The target is a cupin domain protein from Bacillaceae.

Target sequence: MEKANLKSYITYDSNQFTKRIVFKDQSSTAFVLNFQPGQTLPAHKHPGSTVYLQVLTGSGEFTIDNQTVKVEENDLLAVEEDEELAFANTGEQLTSLYVVLTKIPNEAYAKDI

Starting minibinder sequence: SEAEREIRRLRDLVGLVMALLMTDVADEPEYRALIFRHLRNAYKIWLRYPDKLSARDKRNFETAARQFLGEPPGPGETWEELLDRKENQ

Co-folded model of the target and the binder:
């Protein structure tokens, strides 16, 4: 068992958004992305993964397959492997996202053992 | 058209770089080399069709490249020169 406090992973850089890894294993990675106003995450896909993104603080706009989704603190998105994902901190606040890249196990994994 | 296909390829190359950066494999030698190749190929497309790329396409390239390289080109330095310098160091 590992424990972390996400506040320790909130750090900003005026030159580029930052990424801070919280947990990492062979099948998943959990990290924090940190954006000053105007900073962006360019459009991309994550083949083979569902991506969970939670707004820890701040606000902004996701673009999911050309659909703009405005978000605020505690909003949570699940993005499928075939969806294109981009983000922009369009506001004046510092924004941080908690992100989990997952590989979905087969159905047997979802059962109690 | 050929230009439209090549511009879509640039977008795909930038997207692959971003995906690799988000999966945290970029420091491994084989993926590092792959990212350099993707960025070089994307930049060749930019140079071939500079007036057909959108401002967003250019910004996305620059954001991905800057994230990977840790710095933008210096004064008078092109993206190609920066990529060459960073890969050979």

All structures and changes in binding described here come from computer prediction, and none has been measured in the lab.

## Design 1: M22A

The predicted result of M22A is a major setback. In the starting design, M22 on the binder's first helix lies against target residues F17, F31, L33, H44 and H46, and its backbone hydrogen-bonds to the target's K19. With alanine, the binder cannot be placed reliably on the target. A long, flexible, nonpolar side chain is probably needed to fill this pocket. The starting sequence remains the working design.

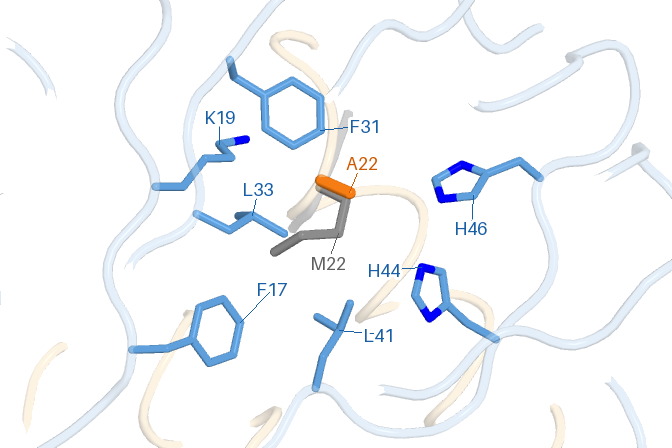
M22A near target residues F17, F31, L33, H44 and H46, with the old side chain gray, the new one orange and the target's residues blue. Each close-up shows one of several predicted models, with close polar atoms joined by dashes; some don't hold up in repeat predictions, and the text doesn't count them.

## Design 2: T23L

T23L reads as a probable gain in predicted affinity. The threonine, also on helix 1, only grazes the target's K19, H46 and L101, whereas leucine settles against L101, I104 and Y109. Its greater reach and nonpolar surface appear to suit this hydrophobic patch, even though binder M22 loses its backbone hydrogen bond to target K19. T23L enters the working design.

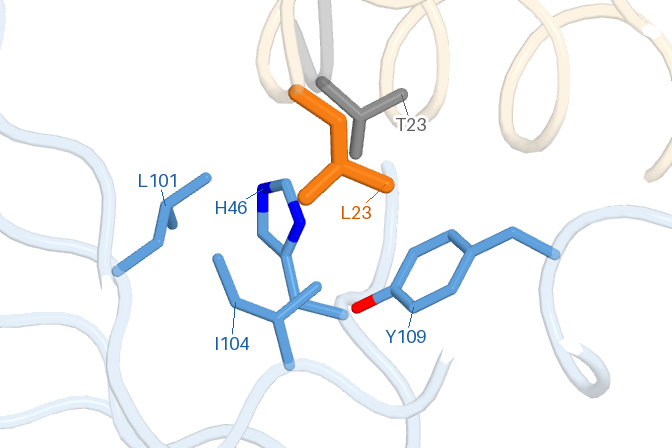
T23L with target residues H46, L101, I104 and Y109.

## Design 3: M18Y and V25E

Together, M18Y and V25E are predicted to destabilize the complex severely. M18 on helix 1 normally rests against the target's F17, P42 and H44, while V25 in the following loop just brushes target K24. The variant has no dependable modelled position on the target. A rigid ring may not fit where methionine does, but the new glutamate could also be responsible. Neither change is kept.

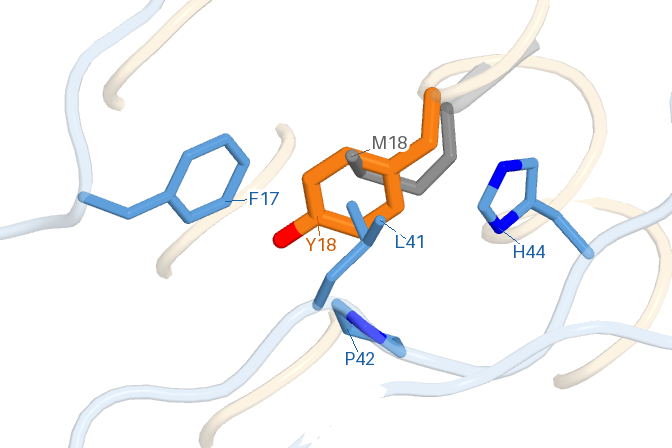
M18Y with target residues F17, L41, P42 and H44.

## Design 4: R59Q

The R59Q variant's predicted affinity is about the same as the working design's. Arginine at this helix 3 position makes glancing contact with target T40, and glutamine is similarly peripheral to G38 and T40. Binder L23 also loses contact with target L101. The positive charge seems to contribute little, and the change is not adopted.

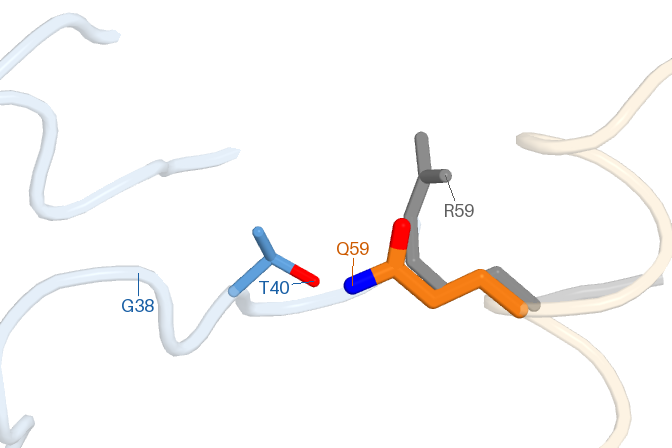
R59Q with target residues G38 and T40.

## Design 5: R9Y and L20M

Carrying R9Y and L20M, both on helix 1, the binder is expected to attach about as firmly as before. Tyrosine preserves R9's hydrogen bond to the backbone of target I113 and also leans against that residue. Methionine takes over L20's contact with target Y109.

Elsewhere, binder M22 regains its backbone bond to target K19 and binder L34 meets target D112, while binder D24 loses its close fit against target K24. Both replacements largely do the old residues' jobs, which may explain the even result. The working design stays as it is.

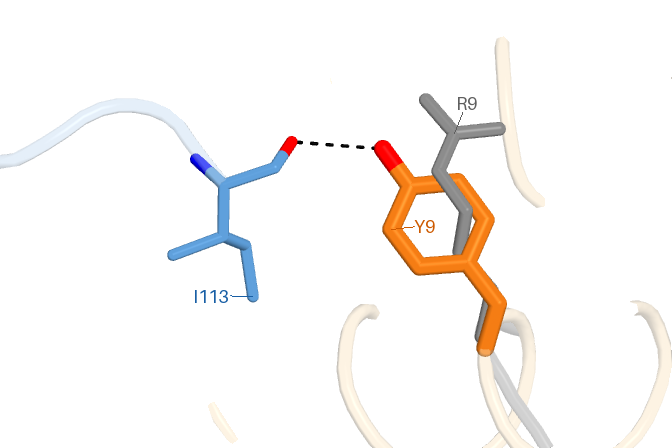
R9Y with target residue I113.

## Design 6: T63V

T63V is a predicted improvement. Threonine and valine at this helix 3 position both sit against the target's F17 and P42, so the contacts alone do not explain the gain. Valine has nearly the same shape but a methyl in place of the hydroxyl, which plausibly suits these nonpolar rings better. The working design now carries T23L and T63V.

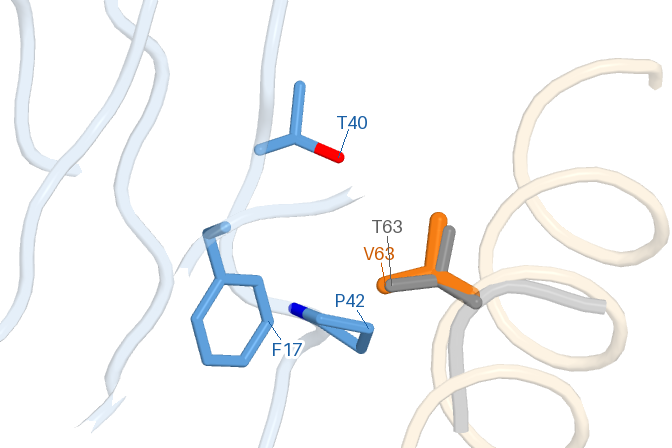
T63V with target residues F17, T40 and P42.

## Design 7: G15Y and R66K

G15Y with R66K most likely brings a large loss in predicted affinity. G15 on helix 1 scarcely reaches the target's A43 and H44; tyrosine presses against both and against E84, to which it also hydrogen-bonds. On helix 3, R66 contacts target N15, while lysine contacts N15 and Q16 and hydrogen-bonds to the N15 backbone.

The added contacts do not account for the loss. Tyrosine may crowd a spot where glycine allows a close approach, but the effects of the changes cannot be separated. Both are dropped.

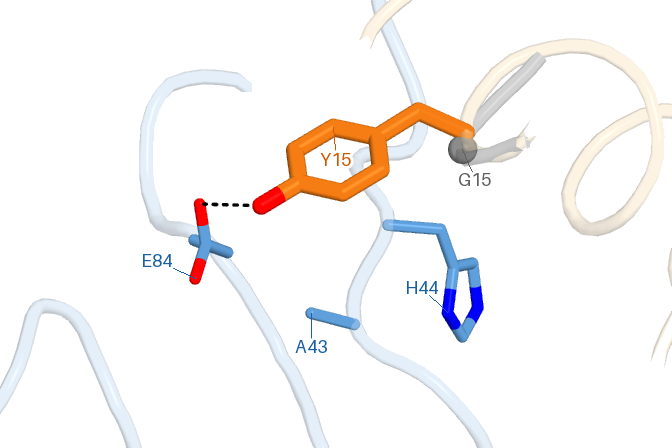
G15Y with target residues A43, H44 and E84.

## Design 8: R59Q with V63 present

R59Q, now in a binder carrying T63V, leaves the modelled stability of the complex essentially unchanged. Again arginine skims target T40 and glutamine skims G38 and T40. Neither engages the target closely, and the working design retains arginine.

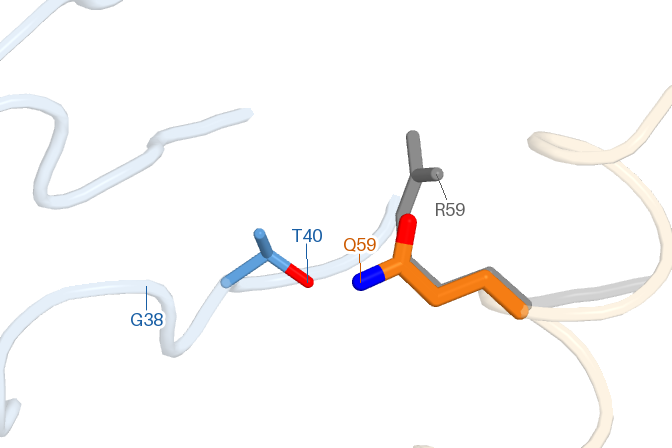
R59Q with target residues G38 and T40.

## Design 9: N60S

Predicted affinity is maintained in the N60S variant. Asparagine on helix 3 lies against target P42, and the shorter serine still reaches it. The amide therefore seems unnecessary for this contact, but serine offers no clear advantage and is not kept.

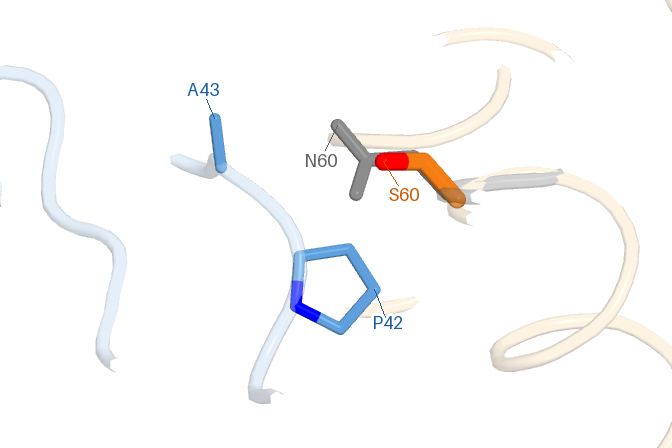
N60S with target residues P42 and A43.

## Design 10: L20V

With L20V, the binder is predicted to hold the target with roughly equal firmness. Leucine rests on target Y109, which the shorter valine hardly reaches. Meanwhile, Y31 and L34 on the binder's helix 2 gain contacts with target Y109 and D112, respectively. These may compensate, or position 20 may simply contribute little. Leucine stays.

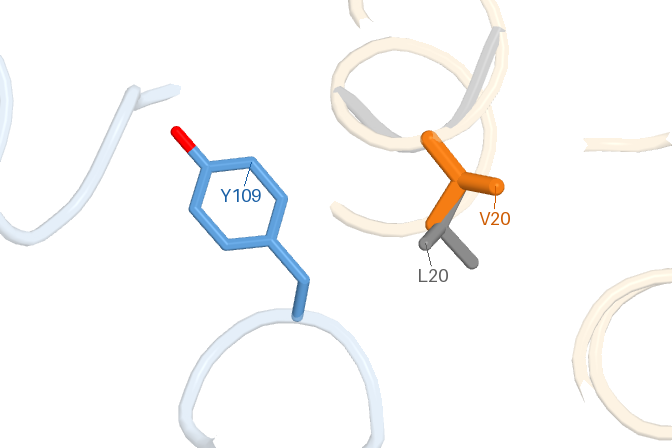
L20V with target residue Y109.

## Design 11: A19Q

A19Q comes out as a neutral change in the prediction. Alanine on helix 1 touches target Y109. Glutamine instead reaches target P47 and hydrogen-bonds to the backbone of K45, while binder M22 gains contact with target H44. The new interactions may only offset the lost one and the cost of ordering a flexible polar side chain. The change is not carried forward.

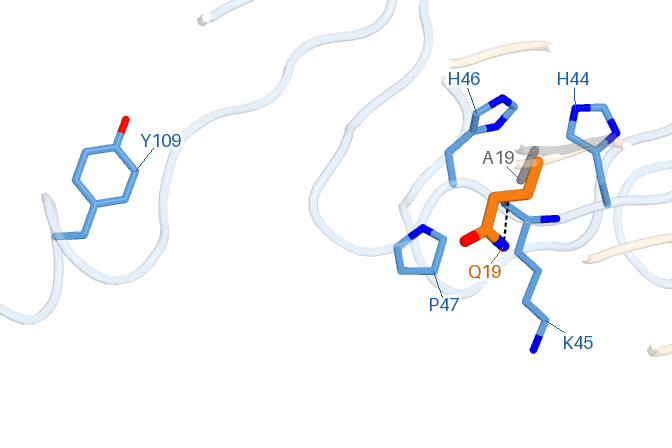
A19Q with target residues H44, K45, H46, P47 and Y109.

## Design 12: D24L and R37M

D24L and R37M together point to a large drop in predicted affinity. D24, in the loop after helix 1, forms salt bridges with the target's K19 and K24. Leucine keeps the backbone hydrogen bond to K24 and lies against K19, I21, K24 and T29, but has no charge to pair with the lysines. On helix 2, methionine likewise reduces R37's salt bridge with target D112 to simple contact.

Nonpolar contact is apparently a poor substitute for charge pairing at one or both sites. The working design keeps D24 and R37.

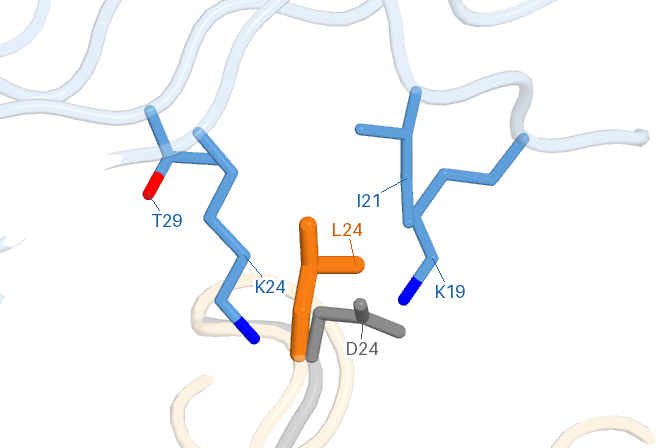
D24L with target residues K19, I21, K24 and T29.

## Design 13: L13V

L13V is predicted to destabilize the complex. Leucine on helix 1 meets I113, the last residue of the target sequence, while valine makes no consistent target contact. Binder R9 also loses its hydrogen bond to the I113 backbone. Leucine's extra length probably helps hold this end of the target in place, and it is retained.

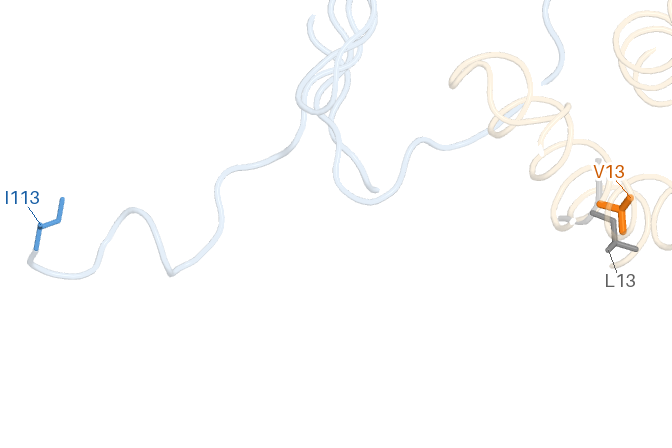
L13V with target residue I113.

## Design 14: L20D

The L20D variant's computed affinity is essentially unchanged. Aspartate gives up leucine's contact with target Y109 and finds no lasting partner. Alongside the valine and methionine results, this suggests that position 20 contributes little, despite touching the target. The working design is unaltered.

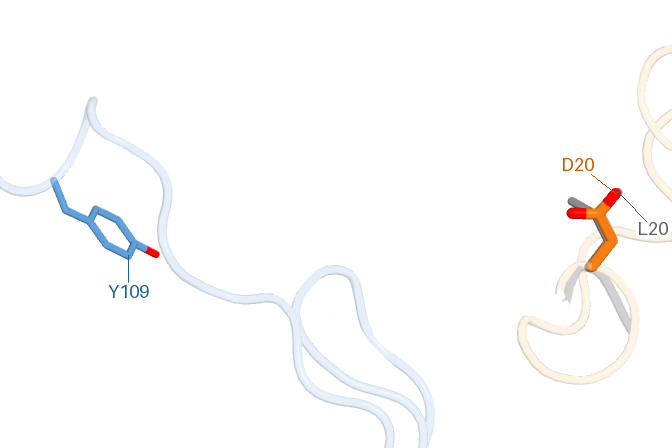
L20D with target residue Y109.

## Design 15: L21T

Carrying L21T, the binder is expected to attach much less firmly. Both residues hydrogen-bond to target K19 through the backbone, and binder M18 even gains contact with target L41, so the interface contacts leave the loss unexplained. Leucine may support the binder's own fold, and threonine, being polar and branched next to the backbone, could unsettle helix 1. The change is discarded.

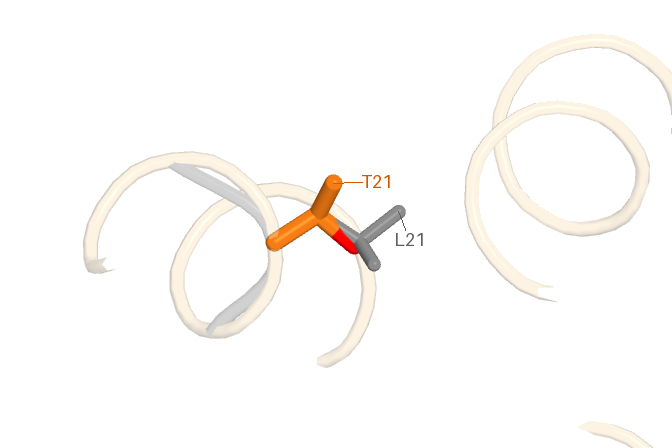
L21T, with no target residue close enough to be drawn.

## Design 16: L16A and R59Q

L16A with R59Q amounts to a predicted improvement. Leucine on helix 1 lies against target I113, which alanine only just reaches, and glutamine 59 again grazes target G38 and T40. Binder H38 on helix 2 now meets I113. Binder M22 recovers its backbone hydrogen bond to target K19, while binder D24 loses its salt bridge to that lysine.

R59Q alone was neutral in this same working design, so the gain probably comes from L16A or from the combination. A smaller side chain may let the end of the target settle against helix 2. Both changes join the working design.

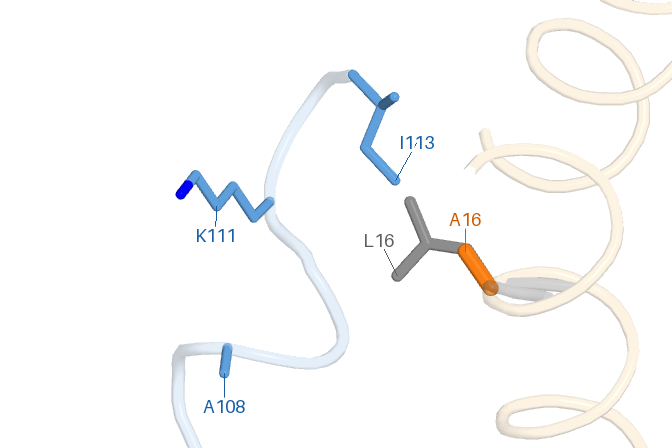
L16A with target residues A108, K111 and I113.

## Design 17: A19V

A19V probably lowers predicted affinity. Valine touches target Y109 just as alanine does, so the contacts offer no explanation. Since the longer glutamine was tolerated earlier, size alone is an unlikely cause; branching next to the backbone may fit poorly here or weaken the helix. Alanine stays.

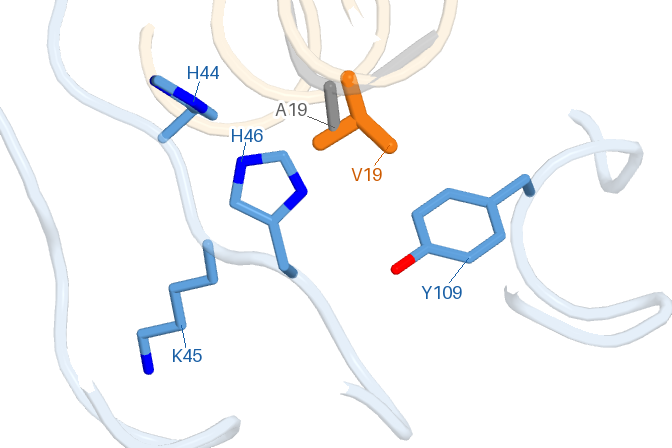
A19V with target residues H44, K45, H46 and Y109.

## What the predictions favor

The best design overall is design 16, which carries L16A, T23L, R59Q and T63V. It is predicted to bind far better than the starting design, and its interface is modelled with confidence.

Final sequence: SEAEREIRRLRDLVGAVMALLMLDVADEPEYRALIFRHLRNAYKIWLRYPDKLSARDKQNFEVAARQFLGEPPGPGETWEELLDRKENQ

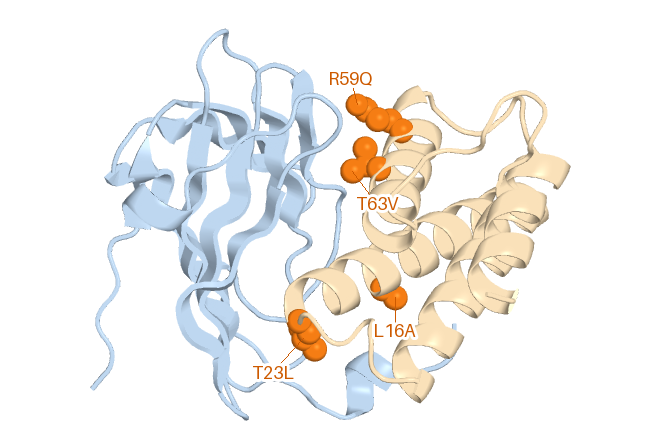
The whole final complex, with the target pale blue, the binder pale orange and the side chains that differ from the start as orange spheres.

The predictions favor a nonpolar center. Binder M22 fills the pocket around the target's F17, F31, L33 and H46, with binder M18 beside it against F17, P42 and H44. Leucine at binder position 23 covers the target's I104, P105 and Y109, and valine at 63 suits its F17 and P42. Both do better than threonine.

Around this center, the favored design pairs binder D24 with target K24 and binder R37 with target D112, and binder Q67 hydrogen-bonds to the backbone of target F17. Target I113 is held by binder R9, L13 and H38, with a small residue at 16. Binder L21 appears important, perhaps for the fold, whereas binder positions 20, 59 and 60 tolerate the replacements tried.

The predictions argue against shrinking binder M22, removing the charges at 24 and 37 together, or placing valine or threonine as tried at 13, 19 and 21. Tyrosine at binder position 15 or 18 is also suspect, although each was tried only alongside another change. Extra contacts do not by themselves raise predicted affinity; the favored side chains match the space and polarity of their part of the target.